# Fitting a minibinder to ribosomal protein uL14

How can a small helical protein grip a surface that mixes greasy side chains, positive charges and exposed backbone? This site on large ribosomal subunit protein uL14, from Euteleostomi, presents all three across its strands and loops. Every structure and outcome here is a computed prediction, and none rests on a binding measurement.

Target sequence: VFKYYIQRFRISLGLPVGAVINCADNTGAKNLYIISVKGIKGRLNRLPAAGVGDMVMATVKKGKPELRKKVHPAVVIRQRKSYRRKDGVFLYFEDNAGVIVNNKGEMKGSAITGPVAKECADLWPRIASNAGSIA

Starting binder, 63 residues: MSEFDRQVRGKLIEGFEEVKRDPGFDAEAHFRMLERVLRDLVEDFGMNREVAELIFREIKARN

Predicted complex (target, then binder):
Amino acid sequence: VFKYYIQRFRISLGLPVGAVINCADNTGAKNLYIISVKGIKGRLNRLPAAGVGDMVMATVKKGKPELRKKVHPAVVIRQRKSYRRKDGVFLYFEDNAGVIVNNKGEMKGSAITGPVAKECADLWPRIASNAGSIA
Amino acid sequence: MSEFDRQVRGKLIEGFEEVKRDPGFDAEAHFRMLERVLRDLVEDFGMNREVAELIFREIKARN
């Protein structure tokens, strides 16, 4: 029976292109509008969407003027849409949030407000190092 | 065309080229999504409407 191969569902993607998420870093951006999602490989019949740990390209909707009118890479650190972890636990966060990074995954800011999902921290060491808590 | 408009154009083209390589690519659904994104960019982010229309036509013509 195929169930013995421990078929894990991929993280449910709660953030389609066009979604607005909170910016949890201290760059001065308040929220981010998702323009595109990087790395959409092997997805069948799906519109581009992001979940925790995904890199997106975004523009700042509210925030400091020097950050607006620019396209920034960002990484999703929290999502409201529930998802299942390896141990069978379902969880969700209270908000959708991301942090601004460069193309190498290094944060533009130096601090993160609120928890960082473990799935994100595992993929992004520079984000993990700035996290006050990892959930 | 502003630098913002140019950067957005580049990312939309790049993203579209990536997704169209997927086995289940649905061009019509992606064009509807693109229209929504471009409308938001005009209404909320100050993109010039004529530029948005040109970007849409450019991406559509590539497919």
């Amino acid at each position: 029976v195929f169930k013995y191969y421990i078929q894990r569902f991929r993280i449910s993607l709660g953030l389609p292109v066009g979604a607005v998420i909170n910016c949890a870093d201290n760059t001065g951006a308040k929220n981010l509008y998702i323009i595109s999602v990087k790395g959409i490989k092997g997805r069948l019949n799906r519109l581009p969407a992001a979940g925790v740990g995904d890199m997106v390209m975004a523009t700042v909707k509210k925030g400091k003027p020097e950050l607006r009118k620019k396209v920034h890479p960002a990484v999703v650190i929290r999502q409201r849409k529930s998802y299942r972890r390896k141990d069978g636990v379902f969880l969700y966060f209270e908000d959708n949030a991301g942090v601004i990074v460069n193309n190498k995954g290094e944060m533009k800011g130096s601090a993160i407000t609120g928890p960082v999902a473990k799935e994100c921290a595992d993929l992004w060491p520079r984000i993990a190092s700035n996290a006050g808590s990892i959930a | 065309m502003s630098e913002f408009d140019r950067q957005v154009r580049g990312k939309l083209i790049e993203g579209f080229e990536e997704v169209k390589r997927d086995p289940g690519f649905d061009a019509e659904a992606h064009f509807r999504m693109l229209e929504r994104v471009l409308r938001d960019l005009v209404e909320d982010f100050g993109m010039n409407r004529e530029v948005a229309e040109l970007i849409f036509r450019e991406i559509k013509a590539r497919n």

Each trial mutates the working design, meaning the best binder so far. Mutations always belong to the binder.

## Trial 1: D40→G

Q: Binder D40, in helix 2, packs against target Y33 and hydrogen-bonds to it. What happens without its side chain?

A: Predicted affinity increases, and the mutation is kept. Glycine only grazes target Y33, but binder V37 gains a backbone hydrogen bond to that residue and contact with target V17. Binder H30 shifts from target L47 to P48, while binder E18 loses its hydrogen bonds to target backbone. The smaller residue may let the helix settle differently.

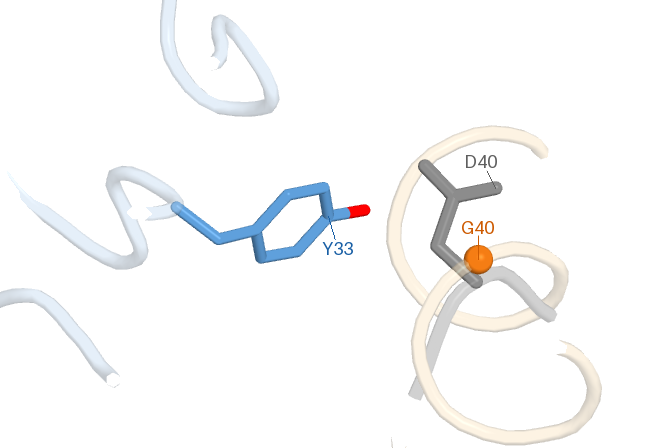
D40→G beside target Y33, with the old side chain gray, the new residue orange and the target blue. Each close-up shows one of several predicted models, with close polar atoms joined by dashes; only those that persist from model to model count as bonds in the text.

## Trial 2: F4→Y

Q: Binder F4, in helix 1, lies against target T59, K69, K70 and V71. What does adding a hydroxyl do?

A: The variant is predicted to bind far worse. Tyrosine keeps those neighbors and hydrogen-bonds to target T59, so the contacts do not explain the drop. Stripping water from the hydroxyl may cost more than the bond repays.

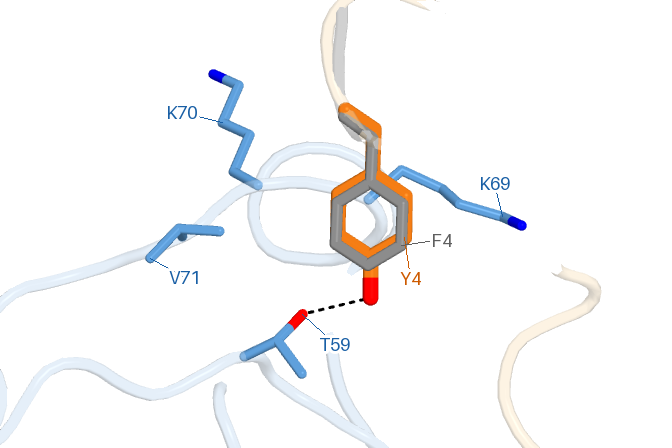
F4→Y with target T59, K69, K70 and V71.

## Trial 3: L41→R + F45→L

Q: In helix 2, binder L41 touches target Y33 and I35. Binder F45 rests on target Y33, T59 and K61, with a backbone hydrogen bond to K69. What if they become arginine and leucine?

A: The modelled interface deteriorates sharply, and no reliable pose emerges. Either charge on a nonpolar patch or loss of the ring could be responsible.

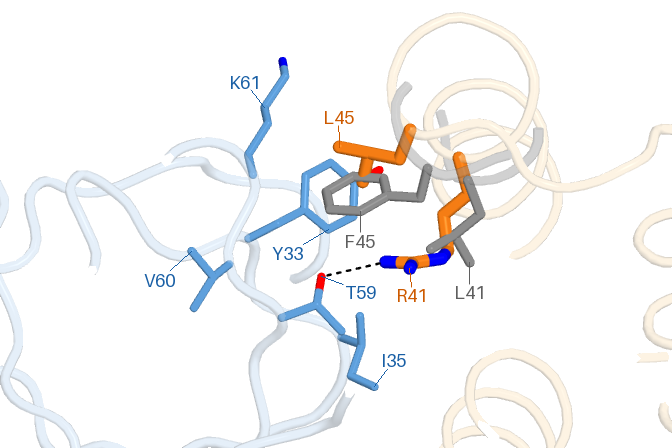
L41→R + F45→L with target Y33, I35, T59, V60 and K61.

## Trial 4: Q7→F + E18→I + L41→W

Q: In helix 1, binder Q7 hydrogen-bonds to the backbone of target V71, and binder E18 brushes target V37, G39 and I40. Binder L41 meets target Y33 and I35. How do bulky hydrophobic replacements fare?

A: By the model, the variant is much less likely to bind, and its placement is uncertain. A lost hydrogen bond or crowding is plausible, but no single mutation can be blamed.

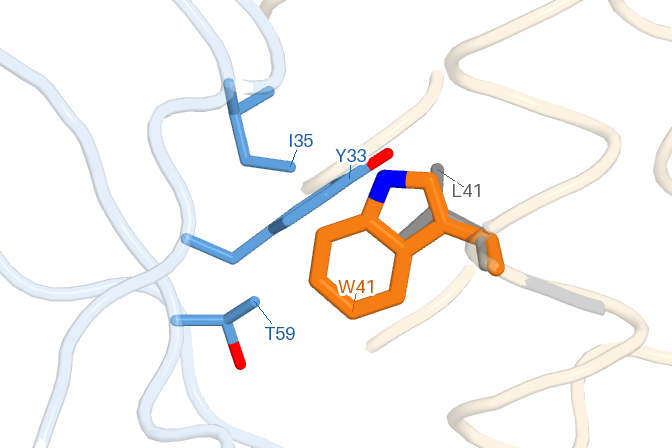
L41→W, laid onto the earlier design's pose, with target Y33, I35 and T59.

## Trial 5: K11→L + L12→K + R36→K

Q: Binder K11 and L12, in helix 1, touch target M57 and I35 respectively, while binder R36 skims target Y33. What if the first two swap and the third becomes lysine?

A: Predicted affinity decreases steeply, with no dependable pose. The swap may put charge against nonpolar target I35, though that effect is not isolated.

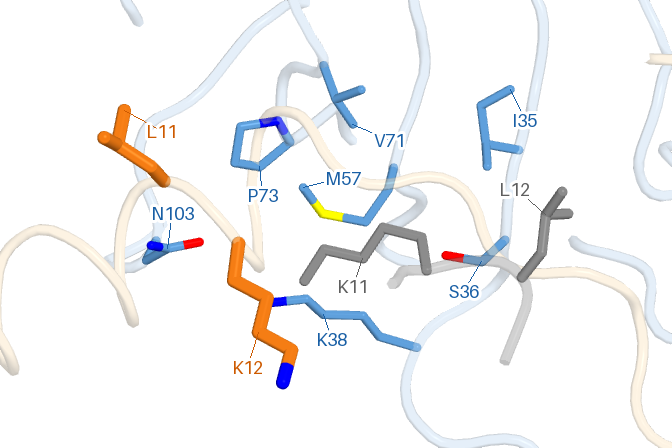
K11→L + L12→K, laid onto the earlier design's pose, with target residues including I35 and M57.

## Trial 6: P23→A + R36→K + L41→A

Q: Binder loop residue P23 lightly touches target L44, binder R36 grazes target Y33, and binder L41 contacts target Y33 and I35. What follows from trimming all three?

A: This variant is predicted to bind far worse and cannot be placed reliably. A looser loop or reduced hydrophobic packing might contribute.

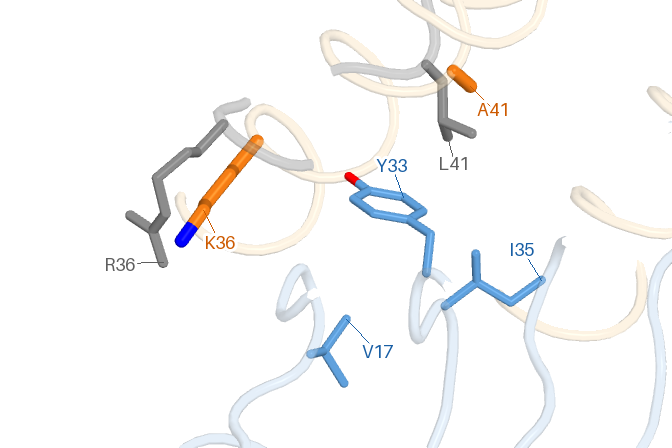
R36→K + L41→A with target V17, Y33 and I35.

## Trial 7: V37→F

Q: Binder V37, in helix 2, sits against target V17 and Y33, with a backbone hydrogen bond to the latter. How does a ring fare here?

A: The modelled interface deteriorates greatly, leaving the pose unresolved. Phenylalanine is probably too large where the helix runs so close to the target.

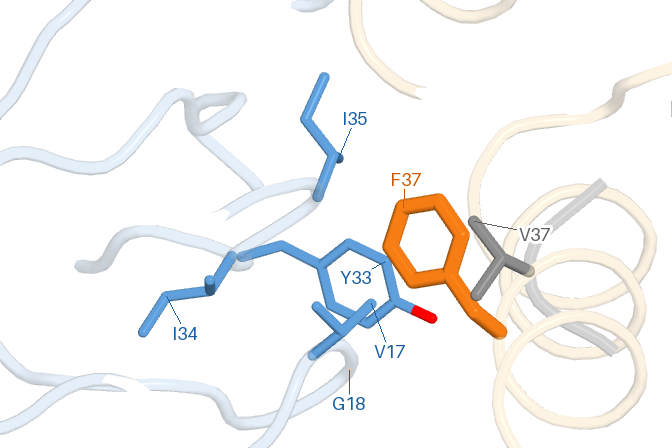
V37→F with target V17, G18, Y33, I34 and I35.

## Trial 8: F45→K

Q: Binder F45 spans target Y33, T59 and K61. What does lysine do in its place?

A: Binding becomes far less likely, by the model, and no trustworthy pose remains. The likely cause is trading a broad aromatic face for a positive charge near target K61.

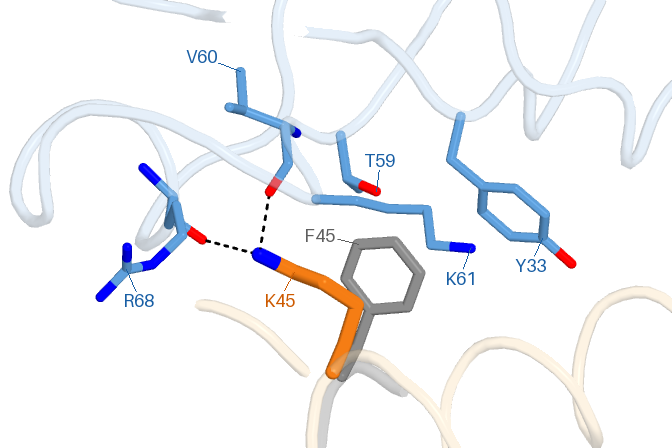
F45→K with target Y33, T59, V60, K61 and R68.

## Trial 9: K11→V + D22→R

Q: Binder K11 contacts target M57, and binder loop residue D22 contacts target G42. What do valine and arginine change?

A: The pair is predicted to bind better, and both join the working design. Valine touches target I35 and M57. Arginine lies along target I40 and L44 and hydrogen-bonds to the backbone of K41, while binder E18 regains its bonds to target backbone. Nonpolar packing on the strands and hydrogen bonding in the loop may both help.

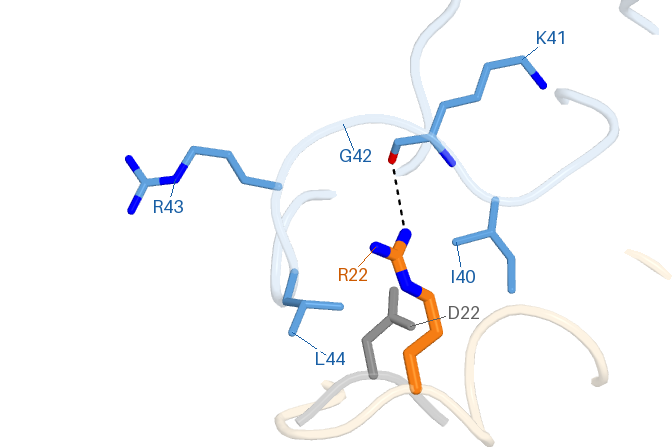
D22→R with target I40, K41, G42, R43 and L44.

## Trial 10: G15→L + V19→A + G40→D

Q: Binder G15 and V19, in helix 1, make no lasting target contact, and binder G40 just reaches target Y33. What comes of leucine, alanine and the original aspartate?

A: The modelled interface improves, and all three are carried forward. Leucine meets target S36, I40 and P48, alanine brushes target I40, and aspartate again hydrogen-bonds to target Y33. Binder V37 gives up the contacts gained in trial 1. Leucine plausibly fills a gap, although the mutations' contributions cannot be separated.

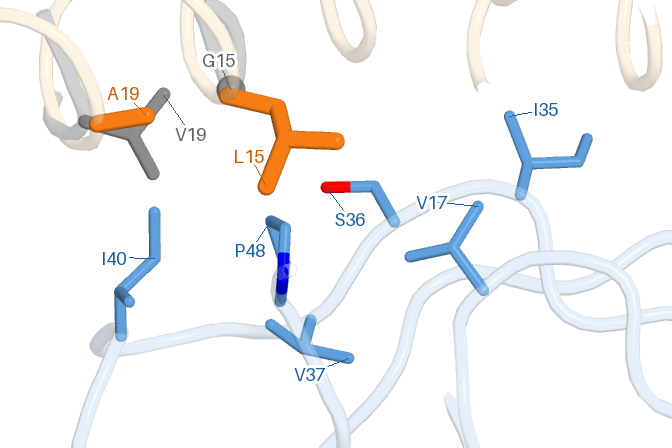
G15→L + V19→A with target V17, I35, S36, V37, I40 and P48.

## Trial 11: E14→Y + E18→R

Q: In helix 1, binder E14 grazes target K38. Binder E18 contacts target G39 and I40, hydrogen-bonding to the latter's backbone. What if they become tyrosine and arginine?

A: Predicted affinity decreases. Tyrosine makes only glancing contacts, while arginine turns to hydrogen-bond with target N45 and touch L47. Binder L15 and M33 lose target I40 and P48 respectively, suggesting disturbed packing along the loop.

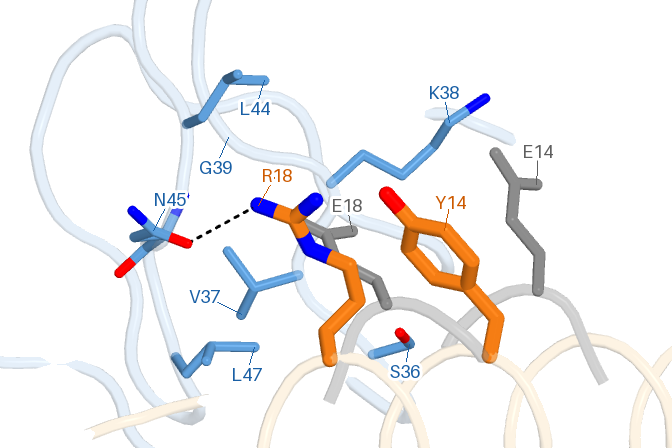
E14→Y + E18→R with target residues including K38, G39, N45 and L47.

## Trial 12: E18→K

Q: Binder E18 bonds to the backbone of target I40. What does reversing its charge alone do?

A: Predicted affinity is about unchanged, so glutamate stays. Lysine touches target I40 and hydrogen-bonds to the backbone of K38, perhaps replacing one bond with an equivalent.

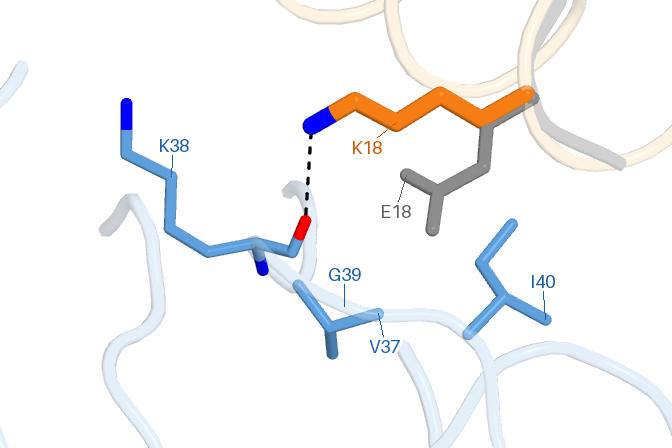
E18→K with target V37, K38, G39 and I40.

## Trial 13: R22→K

Q: Binder R22 now packs against target I40 and K41 and hydrogen-bonds to the backbone of I40 and G42. How does lysine compare?

A: The variant is predicted to bind far worse. Lysine holds no persistent target contact. Charge alone seems insufficient, and arginine's branched hydrogen-bonding tip probably matters.

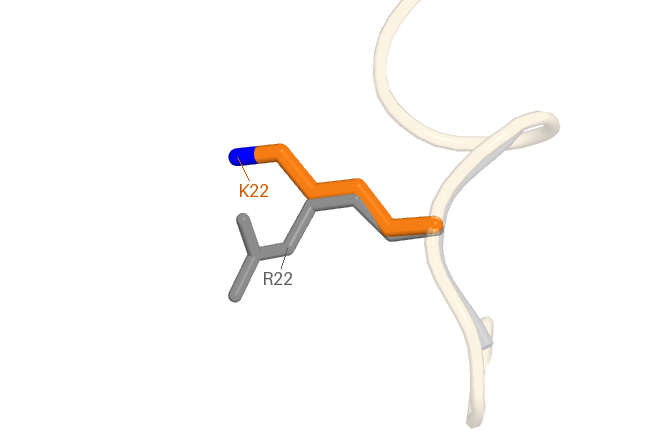
R22→K, with the old binder laid onto the new pose and no target residue near enough to draw.

## Trial 14: L41→H

Q: Binder L41 now only skims target T59. What does histidine do there?

A: By the model, binding is about as likely as before, and leucine stays. Histidine touches target Y33 and hydrogen-bonds to T59, but binder L12 loses target I35. Gains and losses may cancel.

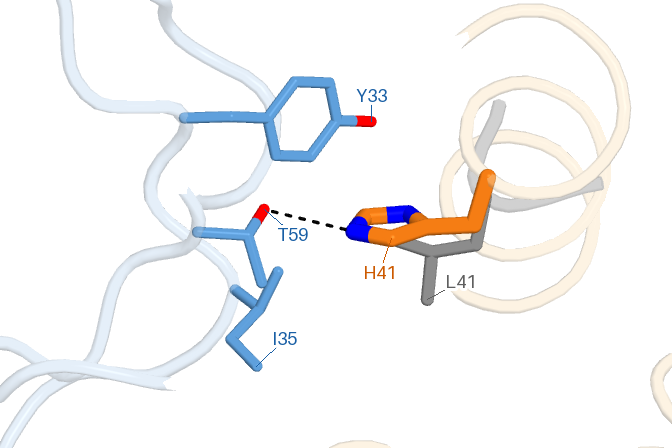
L41→H with target Y33, I35 and T59.

## Trial 15: Q7→E + M33→Y + D40→N

Q: Binder Q7 and D40 hydrogen-bond to target V71 and Y33 respectively. Binder M33, in helix 2, nestles among target V17, L47 and P48. What if all three change?

A: Predicted affinity decreases sharply. Glutamate and asparagine preserve the hydrogen bonds, but tyrosine misses target V17 and binder L12 loses target I35. A rigid ring may fit less well than flexible methionine, though the relocated charge could also matter.

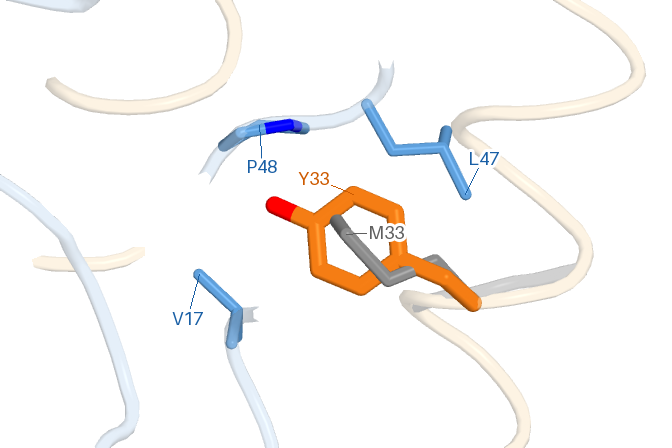
M33→Y with target V17, L47 and P48.

## Trial 16: E18→Y

Q: Binder E18 lies against target G39 and I40, bonding to the latter's backbone. What does tyrosine do instead?

A: Predicted affinity holds roughly level, and the working design stands. Tyrosine only brushes those residues, and binder R22 loses its packing against target K41. The contacts do not explain this tolerance.

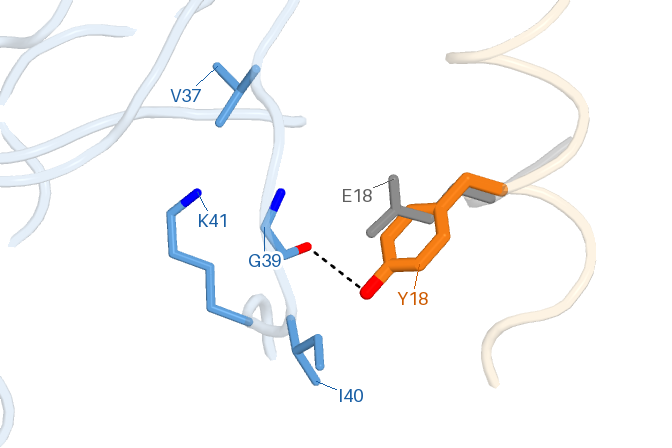
E18→Y with target V37, G39, I40 and K41.

## The final design: K11→V + G15→L + V19→A + D22→R

The design from trial 10 is the best overall and is predicted to bind far better than the start. Binder position 40 is aspartate again.

Final sequence: MSEFDRQVRGVLIELFEEAKRRPGFDAEAHFRMLERVLRDLVEDFGMNREVAELIFREIKARN

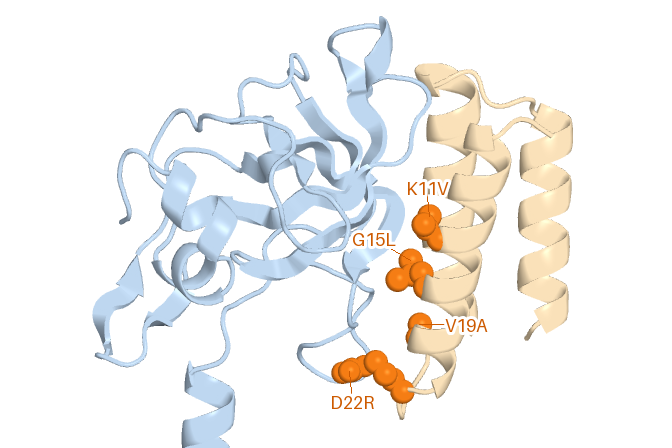
The whole final complex, with the target pale blue, the binder pale orange and side chains that differ from the start as orange spheres.

## What does this target want from a binder?

The predictions favor closely fitted nonpolar side chains. Binder F4 and F45 set their rings around target T59 and nearby lysines. Binder V11 and L12 cover target I35, while binder L15 and M33 flank target P48.

Polar contacts accompany this packing in the favored design. Binder R22 and Q7 hydrogen-bond to target backbone, binder D40 bonds to target Y33, and binder D44 forms a salt bridge with target K61. There is latitude at binder position 18, which accepts lysine or tyrosine, and at 41, which accepts histidine. Glycine is favored at 40 in the starting context.

The predictions argue against a hydroxyl on binder F4, a bulky ring at 37, and lysine at 22 or 45. Charge at 12 and tyrosine at 33 are also suspect, although each appears only alongside other mutations.